The binder covers a patch of helix, strand and loop on its target, an HTH hxlR-type domain-containing protein. The patch mixes aromatic rings and prolines with threonines and charged side chains, most of them basic.

Target sequence: MSKNISLEICPIARSLSVLGDAWSMLILRDAHAGFTRFDQFRKSLGIAPTMLTKRLSALVDEGLLEKRQYSEHPPREEYVLTQAGKDFLPVLFVIGAWGRKHKPFENPEKMPIFLDAEQGTEIIPIVIDQVTGAEIGSRTIHQKAE

Starting 80-residue minibinder: SKFSQEYLQEVFDKFMEEYGEYLDEFLEDEEFAFNALLEFLEENPEYLPSDDEEENAEFIDELFEDFKDFLEEKRKERQQ

In silico complex, binder last:
Amino acid sequence: MSKNISLEICPIARSLSVLGDAWSMLILRDAHAGFTRFDQFRKSLGIAPTMLTKRLSALVDEGLLEKRQYSEHPPREEYVLTQAGKDFLPVLFVIGAWGRKHKPFENPEKMPIFLDAEQGTEIIPIVIDQVTGAEIGSRTIHQKAE
Amino acid sequence: SKFSQEYLQEVFDKFMEEYGEYLDEFLEDEEFAFNALLEFLEENPEYLPSDDEEENAEFIDELFEDFKDFLEEKRKERQQ
Repeated sequence: MSKNISLEICPIARSLSVLGDAWSMLILRDAHAGFTRFDQFRKSLGIAPTMLTKRLSALVDEGLLEKRQYSEHPPREEYVLTQAGKDFLPVLFVIGAWGRKHKPFENPEKMPIFLDAEQGTEIIPIVIDQVTGAEIGSRTIHQKAE
Repeated sequence: SKFSQEYLQEVFDKFMEEYGEYLDEFLEDEEFAFNALLEFLEENPEYLPSDDEEENAEFIDELFEDFKDFLEEKRKERQQ
């Protein structure tokens, strides 16, 4: 019996096929910060060039980034977020919030703070169920029976 | 650098024979430069230490640092 049958249909497991390495979420973080070029990602992350090539290619193949030519002479390309890549922003904030709480840097005041551009206030994410309006985890959860 | 100057000069001079017309593009686009170096090494496997891609990956990543220095030196020579 295959050990991977439930993993094949699990949305978390399927997401890990592109996000389960050490670099892909950090590349998406930088893309959301406005980085678009290979050298920007490499300098920001300290990632080895061969690994960066592999991860950028994988993010394009999985539809989270797309290559876009921004110069013809010479031809130059940038990596831009697709809609699927843009949809990942709230996930980055939730993972960041979890990491700030449970994996803090030894000097917490040095950790980055992100502000709402209009209000100037710190962005603090919560995750609610759209139907009940309740914060996820505050109510009993059952997996649907099949 | 982990490479001898003789090796670097031989490899990069050969690279420039084929790709030298793109020097400005390499200086302005690191990914283009890296991919051109990769393509050159695939075409000239005698410059690689192994047939194994994982072993060569570290070698190539280290060589790329010297390659970027080489490209900058070529830019400086042109400006003199």

The binder's helix 3 faces target Phe38, Arg42 and Tyr79, helix 4 crosses target Pro49 and Thr50, and helix 2 reaches target Arg76. All structures and effects on binding described here are computed predictions, not measurements.

## Mutant 1: F34W and D61N

Binder Phe34 rests on target Pro49 and Thr50, while binder Asp61 touches these and Ala48 and hydrogen-bonds to the backbone and side chain of Thr50. With F34W and D61N, the mutant greatly underperforms the start in silico. It has no reliable bound structure. Tryptophan may be too bulky, or neutral asparagine a poorer hydrogen-bond acceptor.

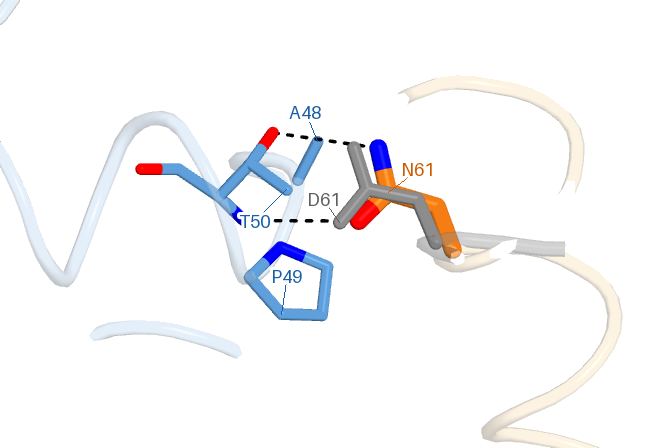
D61N beside target Ala48, Pro49 and Thr50, with the old side chain gray, the new one orange and target residues blue. Each close-up shows one of several predicted models, with close polar atoms joined by dashes; a bond that most other predictions lack is treated as absent in the text.

## Mutant 2: E30M and K68L

E30M replaces a glutamate that lies against target Phe38 and Asp39 and forms a salt bridge with Arg42, and K68L removes a positive charge near that arginine. By the model, binding becomes far less likely. The binder cannot be placed with confidence. Loss of the salt bridge is a plausible cause, though the pairing does not isolate it.

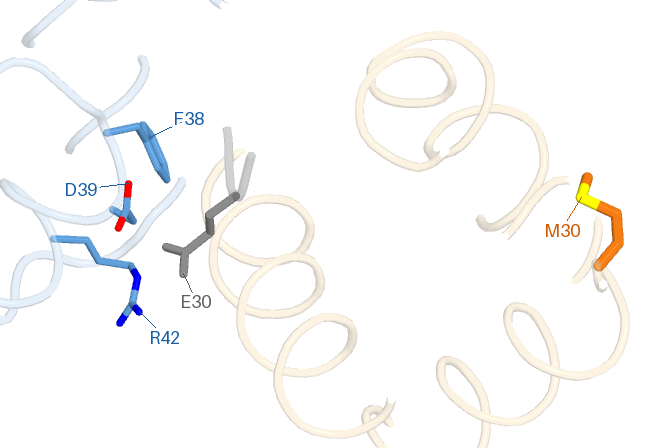
E30M overlaid on the earlier design's pose, with target Phe38, Asp39 and Arg42.

## Mutant 3: F34M and A57I

F34M changes the ring covering target Pro49 and Thr50, and A57I enlarges another neighbor of Thr50. The pair underperforms in silico by a wide margin, leaving no dependable complex. Flexible methionine may fit less well than a flat ring, or isoleucine may crowd the threonine.

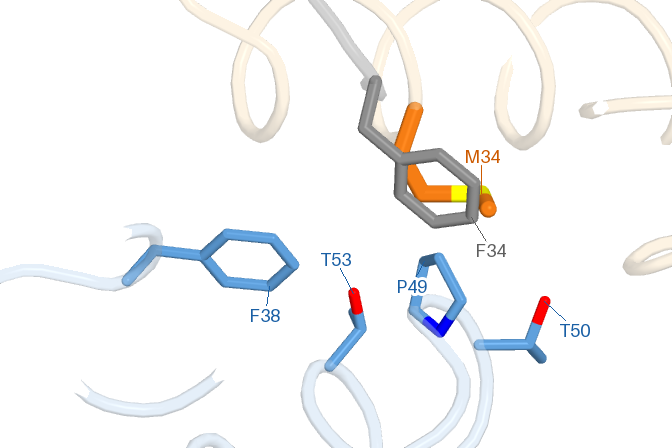
F34M with target Phe38, Pro49, Thr50 and Thr53.

## Mutant 4: P49L and K68L

P49L alters the binder's own Pro49, a loop residue without lasting target contact, and K68L replaces the lysine near target Arg42. The model rates this mutant much less likely to bind and finds no clear placement for it. Contacts do not explain the result, although the proline may help shape its loop.

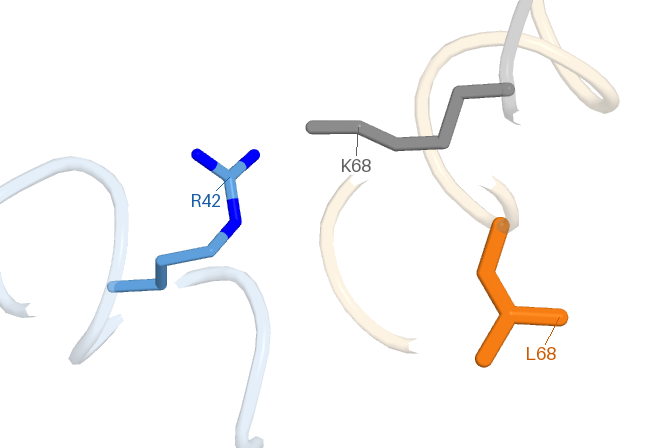
K68L superimposed on the earlier design's pose, with target Arg42.

## Mutant 5: N35M and D61N

Binder Asn35 grazes target Thr53, and binder Asp61 hydrogen-bonds to target Thr50. Combining N35M with D61N gives a mutant that underperforms severely in silico. Its bound geometry is uncertain. D61N is shared with mutant 1, which casts suspicion on losing the carboxylate without proving it responsible.

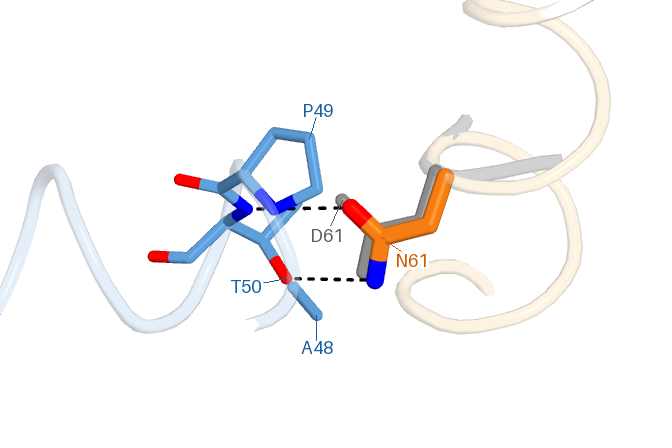
D61N with target Ala48, Pro49 and Thr50.

## Mutant 6: E25A and E31D

E25A trims a side chain that skims target Pro74, while E31D shortens one that contacts target Phe38 and hydrogen-bonds to Tyr79. Binding is far less likely by the model, and no trustworthy interface emerges. The shorter acid may fail to reach the tyrosine hydroxyl.

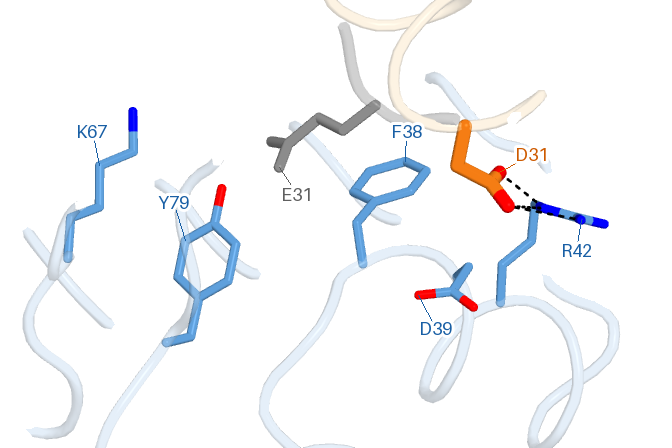
E31D with target Phe38, Asp39, Arg42, Lys67 and Tyr79.

## Mutant 7: E25F and E31I

E25F and E31I put hydrophobic side chains at the same positions, one beside target Pro74 and the other against target Phe38 and Tyr79. In silico, the mutant heavily underperforms the current lead. Its contacts cannot be assigned, but isoleucine has no way to hydrogen-bond to Tyr79, which may contribute.

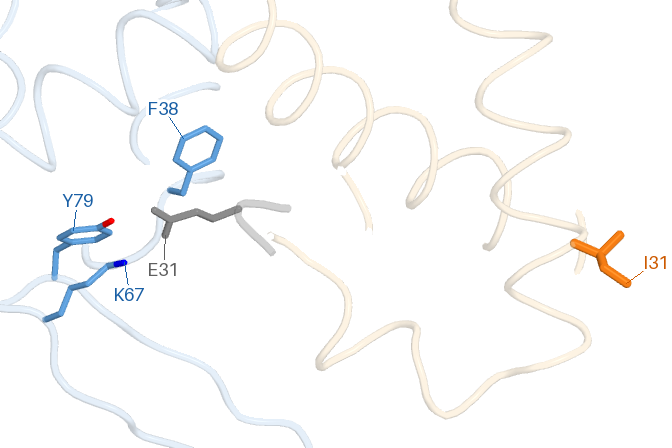
E31I overlaid on the earlier design's pose, with target Phe38, Lys67 and Tyr79.

## Mutant 8: E30D and A57S

E30D shortens the acid paired with target Arg42, and A57S adds a hydroxyl next to target Thr50. This mutant is less likely to bind, by the model. Binder Asp30 keeps the salt bridge and the contacts with target Phe38 and Asp39 but no longer lies closely against Arg42. Binder Ser57 still touches Thr50, and binder Glu65 gains a salt bridge to Arg42. Looser packing at position 30 or added polarity at 57 could account for the decline.

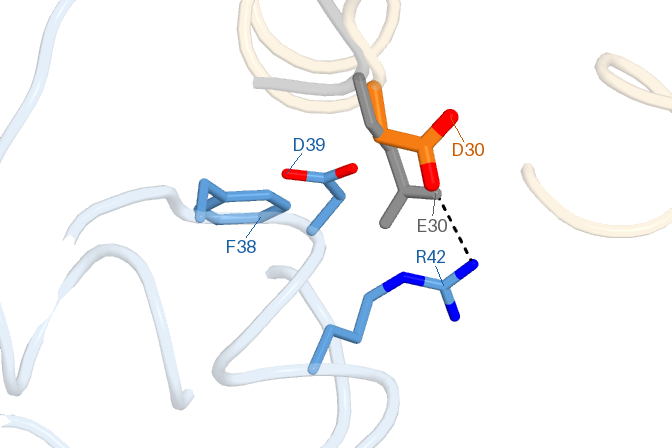
E30D with target Phe38, Asp39 and Arg42.

## Mutant 9: F67Q and F70Y

F67Q and F70Y change two helix 4 phenylalanines, neither in sustained contact with the target. The mutant outperforms the start in silico and becomes the current lead, so both edits carry forward.

The new side chains also stay off the target. Elsewhere, binder Phe64 gains contact with target Phe38 and Arg42, and binder Glu53 forms a salt bridge with target Lys54. Binder Lys68 no longer sits close to Arg42, and binder Glu30 loses its packing against that arginine. The benefit appears indirect, perhaps through a shift in how helix 4 sits, and neither edit can be credited alone.

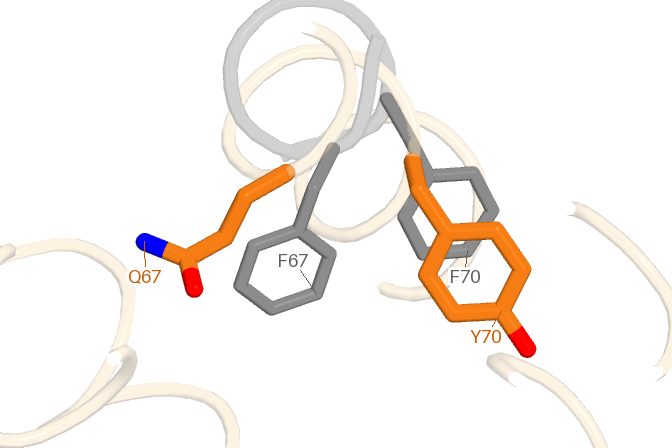
F67Q and F70Y, with no target residue close enough to be drawn.

## Mutant 10: E31I and A57E

E31I removes the hydrogen-bond partner of target Tyr79, and A57E puts a long acid where alanine now only brushes target Thr50. Relative to the current lead, the model makes binding much less likely. No credible complex results. The lost hydrogen bond, crowding near Thr50, or both may be responsible.

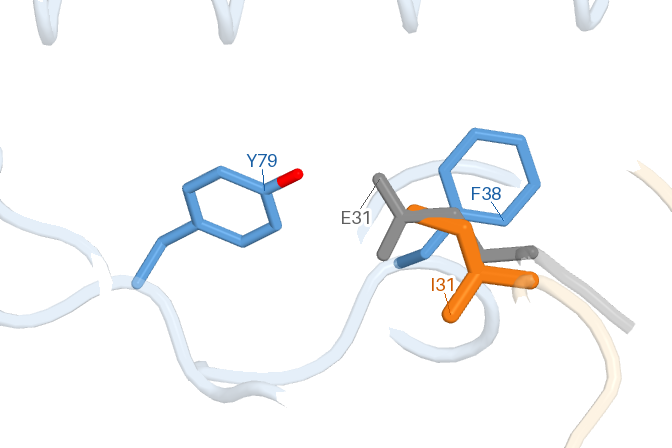
E31I with target Phe38 and Tyr79.

## Mutant 11: D61I

D61I alone replaces the aspartate that touches target Pro49 and hydrogen-bonds to Thr50. It underperforms sharply in silico, with no well-defined binding mode. Isoleucine would leave the threonine's backbone and hydroxyl without their partner. Together with the D61N mutants, this suggests that the site favors a charged acceptor.

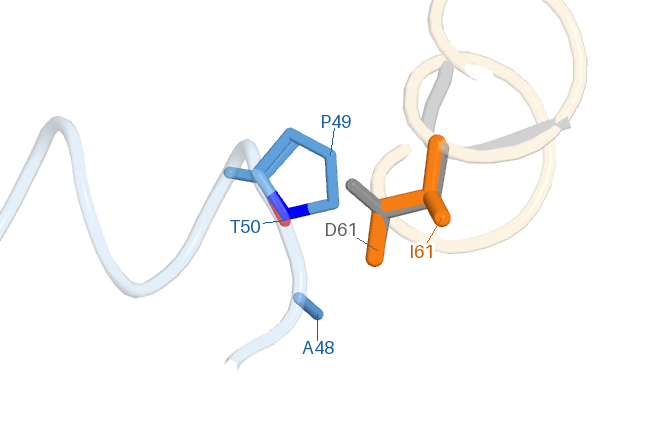
D61I superimposed on the earlier design's pose, with target Ala48, Pro49 and Thr50.

## Mutant 12: E28Y and F64E

Binder Glu28 forms a salt bridge with target Arg76, and binder Phe64 leans on target Phe38, Arg42 and Pro49. E28Y and F64E together leave the design far less likely to bind, by the model. Its position on the target is unresolved. A charge against Phe38 and Pro49 is probably costly, though the bulky tyrosine may also matter.

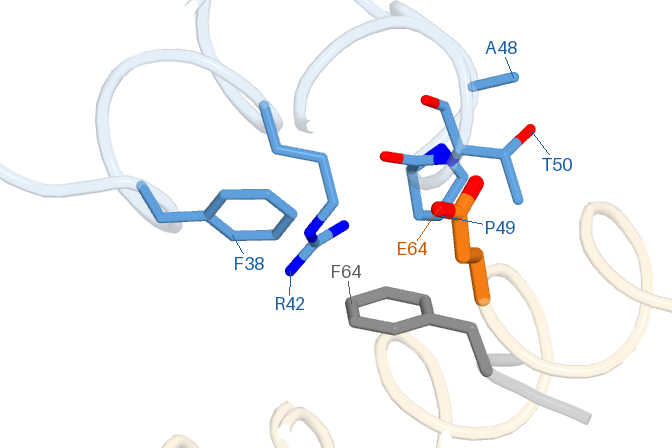
F64E overlaid on the earlier design's pose, with target Phe38, Arg42, Ala48, Pro49 and Thr50.

## Mutant 13: E31M

E31M exchanges the glutamate at target Phe38 and Tyr79 for a nonpolar side chain of similar length. The mutant greatly underperforms in silico and cannot be reliably positioned. Length and packing alone seem insufficient without the carboxylate that bonds to Tyr79.

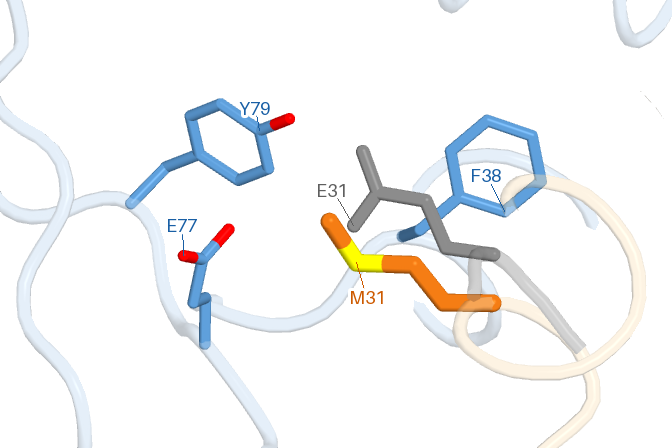
E31M with target Phe38, Glu77 and Tyr79.

## Mutant 14: E31D

E31D keeps the charge facing target Phe38 and Tyr79 but removes a methylene. By the model, the chance of binding drops steeply, and no convincing interface remains. Charge alone also seems insufficient: the aspartate, methionine and isoleucine mutants together suggest a need for a carboxylate at glutamate's reach.

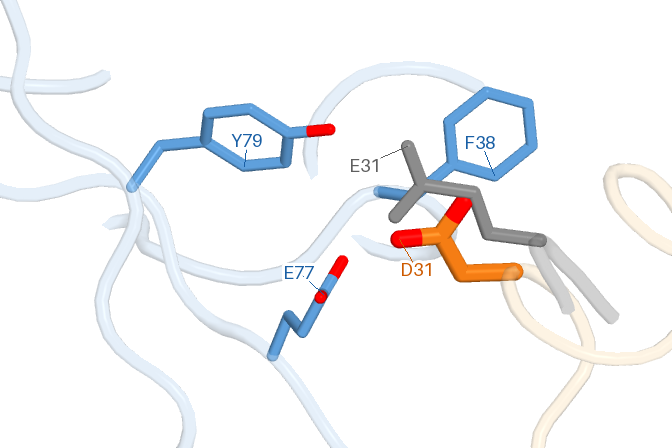
E31D with target Phe38, Glu77 and Tyr79.

## Mutant 15: D29T

D29T changes a loop residue that lightly touches target Pro75 and Arg76. The mutant underperforms the current lead in silico by a large margin. Binder Thr29 and Glu25 now contact target Pro74, binder Phe32 meets target Pro75, and binder Ala57 meets target Thr50. However, binder Phe64 leaves target Phe38 and Arg42, and the salt bridge to target Lys54 disappears. Aspartate often caps the start of a helix, so replacing it just before helix 3 may shift the interface in a way the added contacts do not repay.

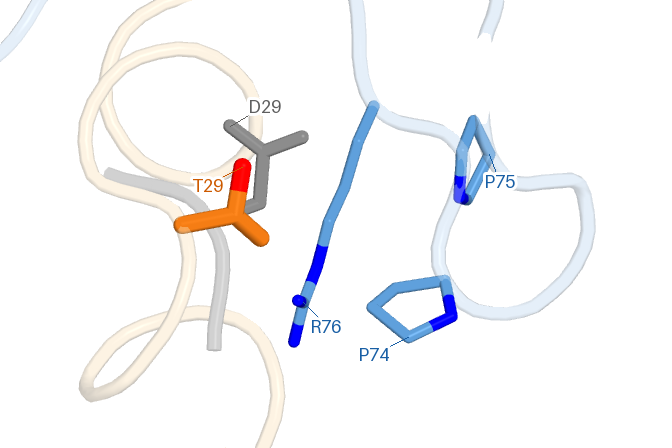
D29T with target Pro74, Pro75 and Arg76.

## Mutant 16: F34A and N35L

F34A removes the ring over target Pro49 and Thr50, and N35L changes a marginal neighbor of target Thr53. The model finds binding far less likely and settles on no bound arrangement. Lost nonpolar packing is a reasonable explanation, although every edit of binder Phe34 comes with a second change.

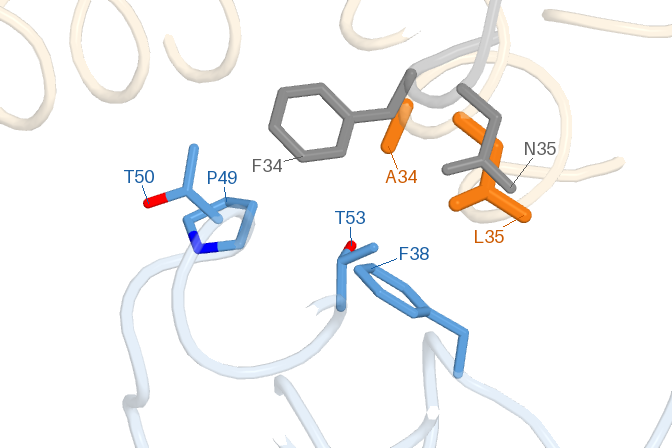
F34A and N35L with target Phe38, Pro49, Thr50 and Thr53.

## Mutant 17: E28Q

E28Q converts the glutamate paired with target Arg76 into a neutral amide. It outperforms the current lead in silico and is carried forward. Binder Gln28 lies against Arg76 and hydrogen-bonds to it. Binder Ala57 regains target Thr50, but binder Lys68 again approaches target Arg42, binder Phe64 loses target Phe38, and the bridge to target Lys54 is gone. The amide may satisfy Arg76 at a lower cost of shedding water than the acid pays.

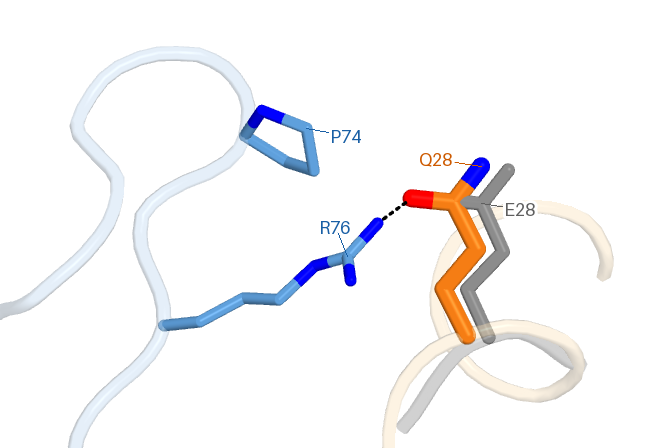
E28Q with target Pro74 and Arg76.

## Mutant 18: A36S and K68L

A36S alters a helix 3 residue with no persistent target contact, and K68L replaces the lysine near target Arg42. The mutant is more likely to bind, by the model, and both edits are kept. Binder Ser36 stays off the target, while binder Leu68 nestles against Arg42. Binder Phe34 gains target Phe38, and binder Phe64 loses Arg42.

Trading charge repulsion for packing is a plausible reason, though A36S may contribute. K68L also appears in mutants 2 and 4, so their losses probably reflect the partner edits or the earlier background.

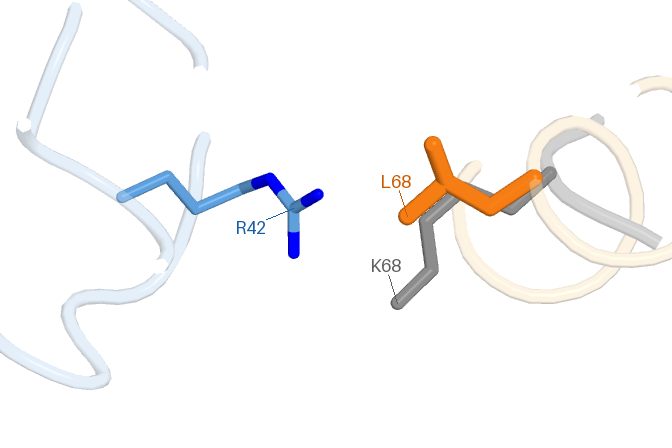
K68L with target Arg42.

## The final design and its interface

Mutant 18 is the best design overall. It carries E28Q, A36S, F67Q, K68L and F70Y, far outperforms the start in silico, and has a confidently predicted interface.

Final sequence: SKFSQEYLQEVFDKFMEEYGEYLDEFLQDEEFAFNSLLEFLEENPEYLPSDDEEENAEFIDELFEDQLDYLEEKRKERQQ

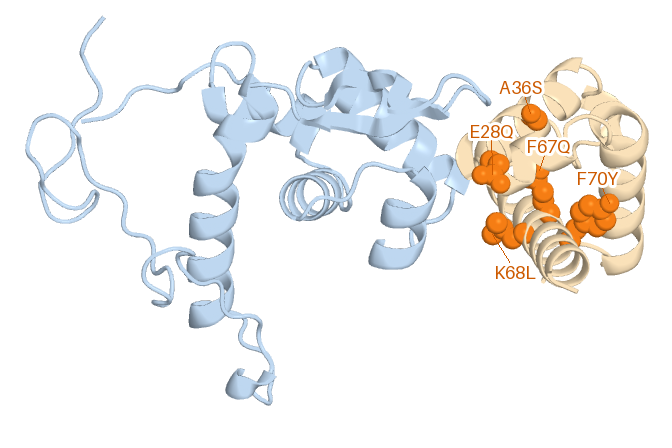
The whole final complex, with the target pale blue, the binder pale orange and side chains that differ from the start as orange spheres.

The predictions favor three precisely placed binder acids: Glu30 paired with target Arg42, Glu31 reaching target Tyr79, and Asp61 bonding to the backbone and hydroxyl of target Thr50. Single edits support the last two, whereas the case for Glu30 rests on paired edits. Paired edits likewise point to keeping binder Phe34 and Phe64 against target Pro49 and a small Ala57 beside target Thr50, which the unedited binder Ile60 also touches.

At the edges, the predictions favor neutral binder Gln28 at target Arg76 and, alongside Ser36, nonpolar Leu68 at target Arg42. Off the contact surface, they favor binder Gln67 and Tyr70 as a pair. They argue against shortening or neutralizing the central acids, replacing the interface phenylalanines, enlarging position 57, and disturbing the binder's loops at Asp29 and possibly Pro49.